The binder covers a surface near the C-terminal end of its target, a DNA-binding protein from Flavobacteriales, or possibly one domain of it. A loop with exposed backbone runs between two helical stretches there, mixing polar groups with hydrophobic side chains. Every structure and outcome described here comes from computational prediction, and no binding has been measured.

The target sequence is: MKRILIDSDVILDFVFEREPFVEYSAKILNLCYLEKVSGFITPIIFSNINDMIQKEKSRKDLKSILNDLIQITDVVNFSKNSIREALNSDFNDFEDALQNFSAEQNKIDIIVTRNIKDYKHSNVPVMNPENFLKTFNSI

The starting minibinder, 70 residues long, is: MEVVTPEELEELVEKAKKTGFVYIRYDGELFALPLDELSDFLSKGRYEVAAKLLEDFDGNEVLYLNVREV

Folding the sequences together gives this model.
Amino acid sequence: MKRILIDSDVILDFVFEREPFVEYSAKILNLCYLEKVSGFITPIIFSNINDMIQKEKSRKDLKSILNDLIQITDVVNFSKNSIREALNSDFNDFEDALQNFSAEQNKIDIIVTRNIKDYKHSNVPVMNPENFLKTFNSI
Amino acid sequence: MEVVTPEELEELVEKAKKTGFVYIRYDGELFALPLDELSDFLSKGRYEVAAKLLEDFDGNEVLYLNVREV
Repeated sequence: MKRILIDSDVILDFVFEREPFVEYSAKILNLCYLEKVSGFITPIIFSNINDMIQKEKSRKDLKSILNDLIQITDVVNFSKNSIREALNSDFNDFEDALQNFSAEQNKIDIIVTRNIKDYKHSNVPVMNPENFLKTFNSI
Repeated sequence: MEVVTPEELEELVEKAKKTGFVYIRYDGELFALPLDELSDFLSKGRYEVAAKLLEDFDGNEVLYLNVREV
């Protein structure tokens, strides 16, 4: 079963119903719910989602969304080694570097993001949601 | 993903023939290329190529390349 890291932009596309991307995000999250893929997030992704959602939605809606998210995903934790590798990398954004090296350490098969260019230094396959679904969506 | 020699790449291309295309990550973008166009694409410059075979839903192998100018 494919182990995928789901970047925050993909999740936010679903939560905020951002056209044209929302349909792809919905399908990816449904694959996670159905256990067709193993979906992962980092604590940074979770924190970013919380911050962005609470600006636009009530606390009750926020809590419901985050509870649904944590039920259908698992967590990729940071380590001393992933932090060390992120610090020594060529990534422009430290958060992106940290997510990349944590994904490597947790044997993530594919990073799913709309921002391919942010992962140009990644040694993990990086795919946008539409291309991921074309290849790996059984539904 | 591991950097591959031309001979290693040829072996991976053979495995991906059934799917008939390759994903290429190049210059911050991702695109799909017909597999029979790969040789011409790579002939246009000097590249380091890292490769991975991915398994699609049907169990067929899809070639994924990270291509960087050297």

Each step alters the working design, the best one so far, which begins as this starting sequence. All mutations are in the binder. Residues numbered above 100 belong to the target, and its lower-numbered residues are identified as they appear.

What is the net effect on binding when the working design acquires M1P and R25M? A net loss is predicted. R25, on the first strand, hydrogen-bonds to the target backbone at S122 and V124 and lies against I116 and V126. Methionine has no side-chain donor and keeps only the I116 contact. At the N-terminus, proline stays beside N123 but loses the backbone hydrogen bonds to it. The missing polar links plausibly explain the loss, though either mutation could be responsible.

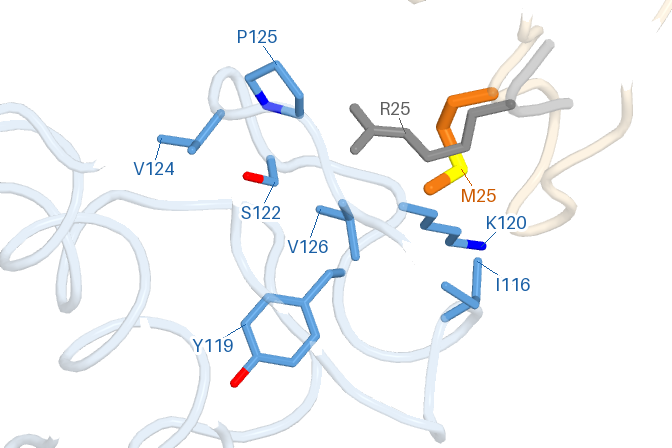
R25M is shown with the old side chain in gray, the new one in orange, and target residues including I116, S122 and V124 in blue. Only one of the repeated predictions is pictured each time, with dashes for its possible hydrogen bonds; the description keeps to bonds found in a majority of the models.

How do D56Y and F57L affect the binder's recognition of the target? Recognition is expected to suffer. Tyrosine touches T135 just as aspartate does, and leucine, in the loop after the third strand, still meets F136. However, T135 loses its hydrogen bonds to binder Y23 and the backbone of residue 57, while binder L54 parts from F136. This edge of the interface seems to sit less snugly.

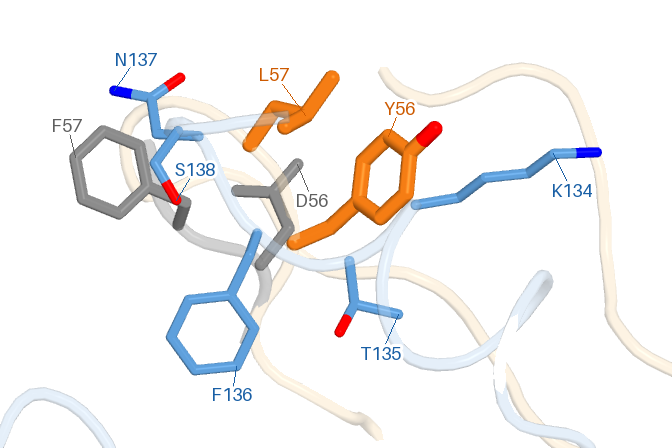
F57L and D56Y appear beside target T135, F136 and N137.

Is complex formation favoured or disfavoured by R25E and F57H? It is strongly disfavoured in the prediction, which finds no reliable placement for the binder. Glutamate cannot donate the hydrogen bonds that R25 gives to the target loop, and histidine offers F136 a more polar neighbour. Both are possible causes.

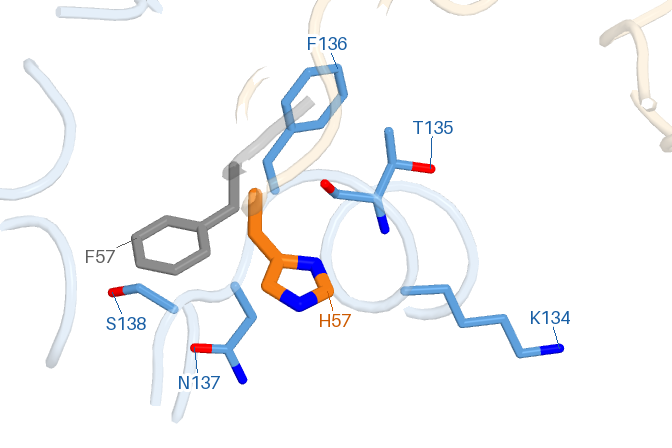
F57H is drawn near target T135, F136 and S138, with the variant laid onto the working design's pose.

Suppose R25V, G28D, D56L and Y64W are present. Does the design become a poorer binder? Yes, it is predicted to be much poorer, with no well-defined complex. Valine cannot reproduce the reach of R25, and tryptophan lacks the hydroxyl with which Y64, on the fourth strand, bonds to the V126 backbone. Aspartate might also strain the loop where G28 bonds to K117.

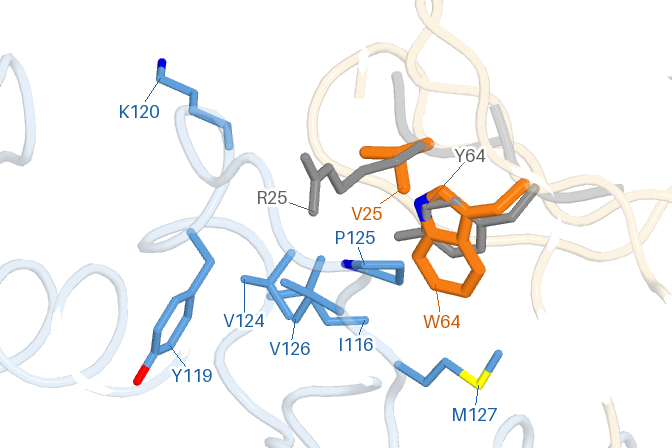
R25V and Y64W are shown with target I116, P125 and V126.

Are M1E and L54G bad news for binding? Yes, the computed loss is large, and the binder's position becomes uncertain. L54, on the third strand, rests against P125 and F136, so glycine would remove a hydrophobic bridge and could loosen the strand. Glutamate meanwhile puts a charge where M1 meets N123 and P125.

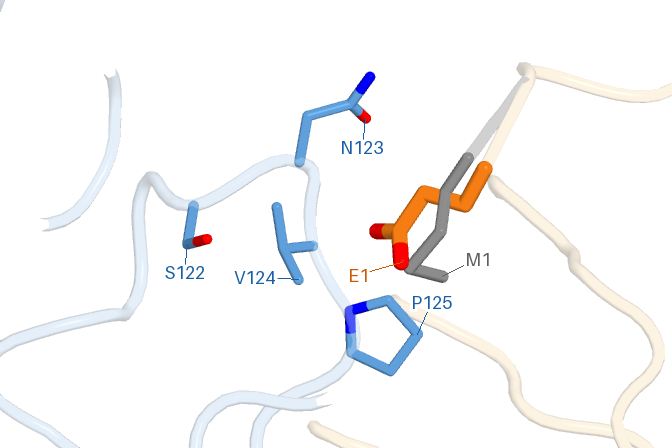
M1E appears near target N123 and P125, with the variant superimposed on the working design's pose.

What is the net effect of M1V, Y23H, D56S and F57M? The prediction is a large net loss in binding, without a dependable bound structure. In the working design, Y23 on the first strand lies across M127, N131 and T135 and hydrogen-bonds to the latter two. Histidine may be too short to do the same, although the other mutations could contribute.

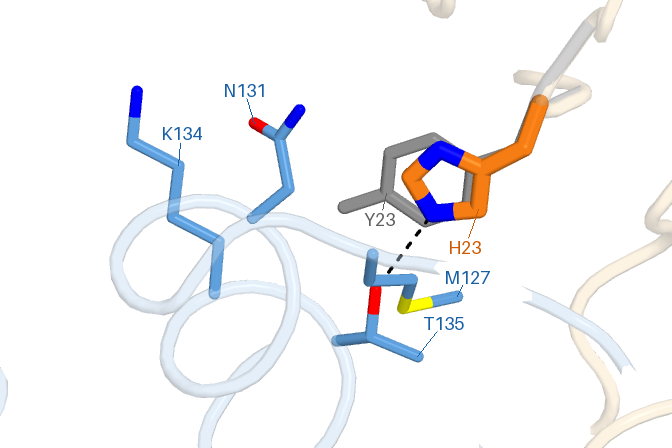
Y23H is shown among target M127, N131 and T135.

What happens to recognition with E29D, L54I, E55Q and F57L? Modelled recognition suffers badly. D29 gains a salt bridge to K117, and Q55 keeps the backbone hydrogen bond to target K2. But isoleucine at 54 no longer reaches F136, and residue 57 loses both its bond to T135 and its contact with S138. The new charge pair apparently cannot make up for a poorer fit around F136.

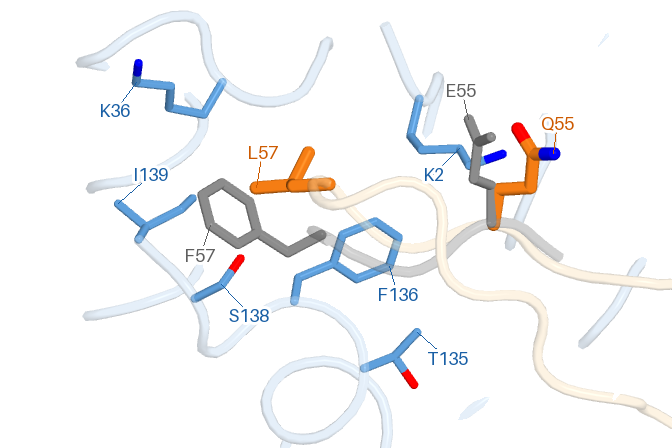
F57L and E55Q are drawn with target K2, T135 and F136.

Do E29H, L54H, E55K and D56S favour or disfavour the complex? They are predicted to disfavour it heavily, leaving no trustworthy contacts to inspect. Histidine brings a polar ring to the hydrophobic site of L54. Removing three acidic side chains and adding a lysine may also sit poorly with target K2 and K117.

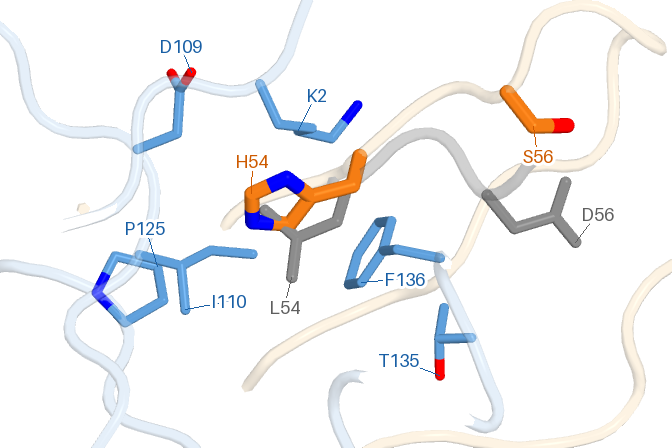
L54H and D56S appear by target P125, T135 and F136, with the variant placed in the working design's pose.

Suppose the binder carries M1S, E29Y, V62F and Y64R. Is it then a poorer binder? Yes, far poorer by prediction, and no clear docking emerges. E29 and V62 only graze I116 and T135 respectively, and there may be no room for aromatic rings. Arginine also removes the Y64 ring that covers P125 and V126.

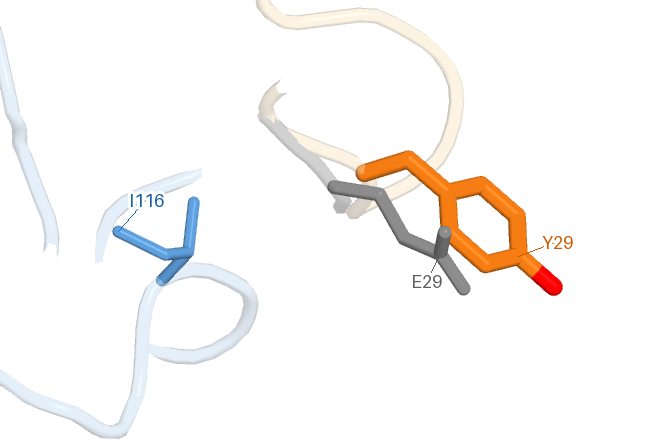
E29Y is shown next to target I116, with the variant overlaid on the working design's pose.

Is the pairing of L30P and K52Y bad news for binding? Yes, expected binding falls sharply, and the arrangement of the complex is unresolved. L30 normally nestles against I116, M127 and N131 from the second strand. Proline shortens that side chain and lacks the backbone NH used in strand pairing, so it may disturb the sheet. Any effect of tyrosine beside P125 cannot be separated out.

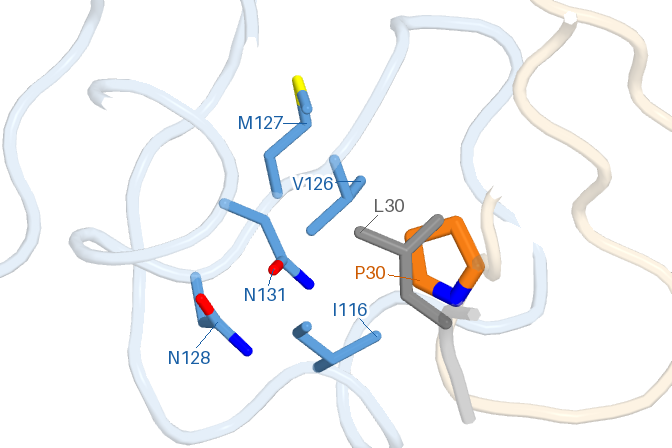
L30P is drawn with target I116, M127 and N131.

What net change in binding follows from M1Q, R25L, L30V and E55T? A large net loss is computed. Q1 gains a hydrogen bond to the S122 backbone, and T55 retains its backbone link to target K2. Yet L25 merely brushes I116, and the shorter V30 gives up M127 and N131. The backbone bonds from G28 to K117 and from F57 to T135 also vanish, suggesting that a looser centre unsettles the edges.

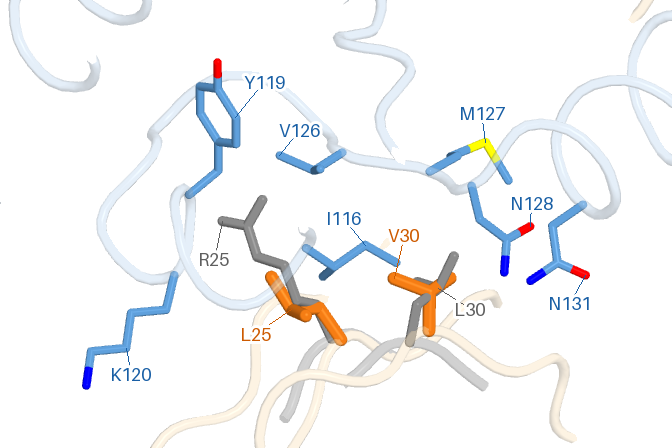
R25L and L30V appear with target I116, V126, M127 and N131.

How well does the binder recognise the target after L30F and L54V? Predicted recognition is much worse, and the binder cannot be placed with confidence. Both positions remain hydrophobic, which points to shape: phenylalanine may crowd the space by I116 and M127, and valine may fall short of spanning P125 and F136.

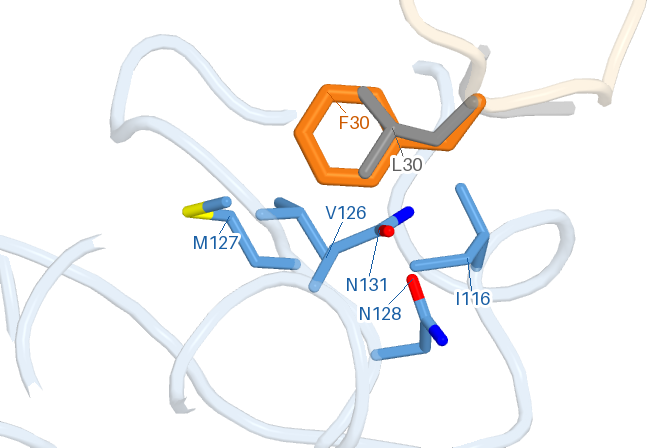
L30F is shown near target I116, M127 and N131, with the variant laid over the working design's pose.

Is association favoured or disfavoured by Y23M and E55Y? It is strongly disfavoured in the model, with no convincing bound arrangement. Methionine removes the ring and hydroxyl that Y23 presents to N131 and T135. E55 bonds to target K2 through its backbone, so that contact says little about what tyrosine does there.

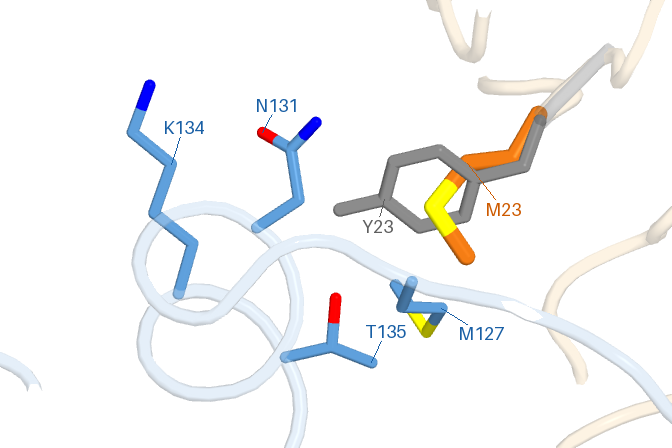
Y23M appears beside target M127, N131 and T135, with the variant set onto the working design's pose.

Suppose R25H and A50R are introduced. Does this make a poorer binder? No, it is predicted to make a better one, and both mutations enter the working design. Histidine gives up arginine's bonds to S122 and V124, but hydrogen-bonds to the I116 backbone and rests against I116 and K120. R50 just reaches N123, where alanine has no steady contact. On the binder's fourth strand, N66 gains a bond to the K120 backbone and R68 settles against H121. A compact donor at 25 may let these neighbours approach the target loop, although the credit belongs to the two mutations together.

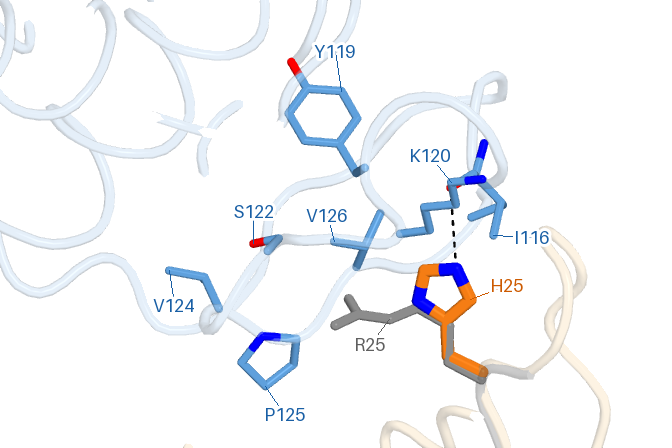
R25H is drawn among target I116, K120, S122 and V124.

Are R50Q, L54V, E55N and R68Y bad news for this new working design? Yes, predicted binding drops steeply, and no reliable complex results. Tyrosine replaces an arginine that lies against H121 and bonds to the S122 backbone. Valine again shortens the side chain facing P125 and F136. Either could matter, as could the other two mutations.

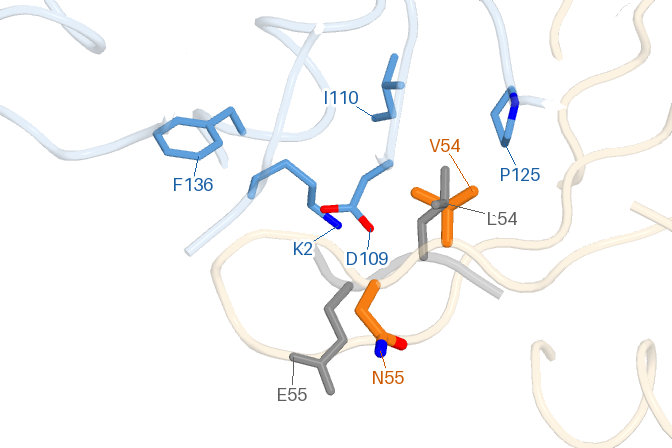
L54V and E55N are shown with target K2, P125 and F136.

What is the net effect of altering the working design with E29S, L30M, L54R and R68K? A large net loss in binding is expected, with the binder's placement left in doubt. Arginine at 54 would push a charge against hydrophobic P125 and F136, making it a likely contributor. The milder swaps at 30 and 68 also alter side chains that touch the target.

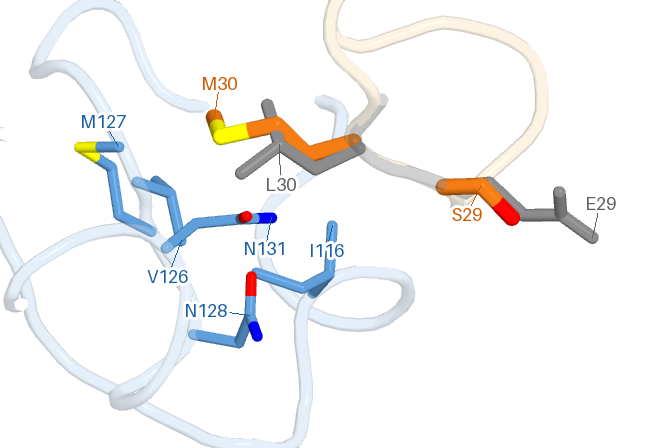
L30M and E29S appear near target I116 and M127, with the variant superimposed on the working design's pose.

What do F57S and N60D do to recognition of the target? It suffers greatly in the prediction, which yields no settled binding mode. Serine removes a ring that lies along the target from T135 to S138. N60 has no steady target contact, so a charge there might act through the binder's own structure. This step alone cannot tell the two effects apart.

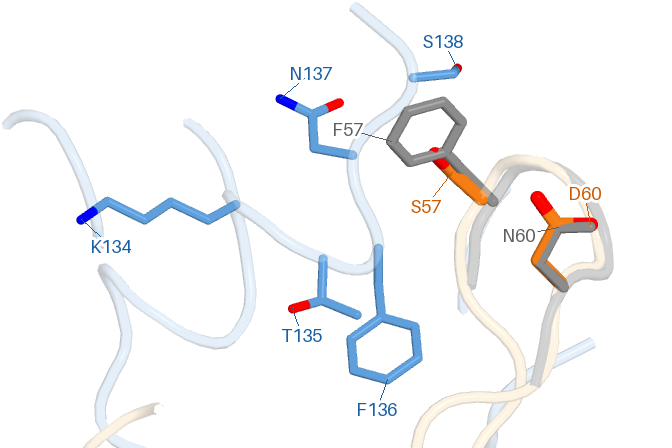
F57S and N60D are drawn by target T135, F136 and S138, with the variant placed in the working design's pose.

Is complex formation favoured or disfavoured by F21I, F31L, A32P and F57S? It is predicted to be favoured, and all four mutations are kept. S57 preserves the backbone bond to T135 and still touches F136 and S138, so the ring is dispensable in this setting. Positions 21 and 31 make no lasting target contact before or after, and P32 newly skims N131. Binder N66 shifts its hydrogen bond to the S122 backbone, while R68 stops packing against H121 and bonds to its backbone instead. These contacts do not explain the gain, which may come from an adjustment within the binder's sheet.

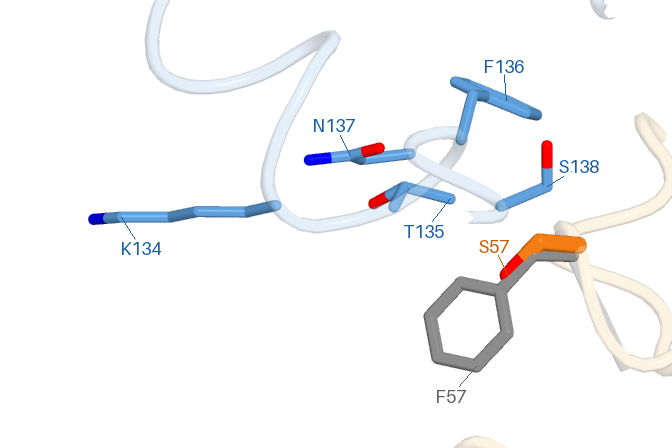
F57S is shown beside target T135, F136 and S138.

The best design overall carries F21I, R25H, F31L, A32P, A50R and F57S. It is predicted to bind far better than the starting design, with a confidently modelled interface.

Its sequence is: MEVVTPEELEELVEKAKKTGIVYIHYDGELLPLPLDELSDFLSKGRYEVRAKLLEDSDGNEVLYLNVREV

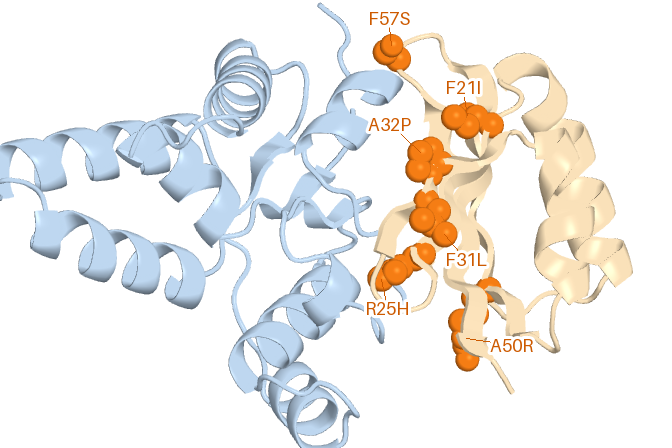
The whole final complex is shown with the target in pale blue, the binder in pale orange, and the side chains that differ from the start as orange spheres.

For this target, the predictions favour a sheet that fits closely over I116, P125, M127 and F136 while hydrogen-bonding to the exposed backbone nearby. The preferred binder has leucines at 30 and 54 for hydrophobic fit, and tyrosines at 23 and 64 to combine ring packing with hydrogen bonds. Every variant altering one of these fares much worse, though always alongside other mutations. Position 25 appears to want a hydrogen-bond donor, with histidine accompanied by R50 preferred to the original arginine and alanine.

Around this centre, the binder's backbone at M1, G28, E55 and residue 57 bonds to target N123, K117, K2 and T135 respectively, and the polar side chains of N66 and R68 reach the target loop. Position 57 accepts phenylalanine, or serine in the company of I21, L31 and P32. The predictions argue against aliphatic or acidic side chains at 25, against replacing either tyrosine, and against changing the size, branching or polarity of the two leucines, even when the same variant gains a salt bridge or hydrogen bond at the rim.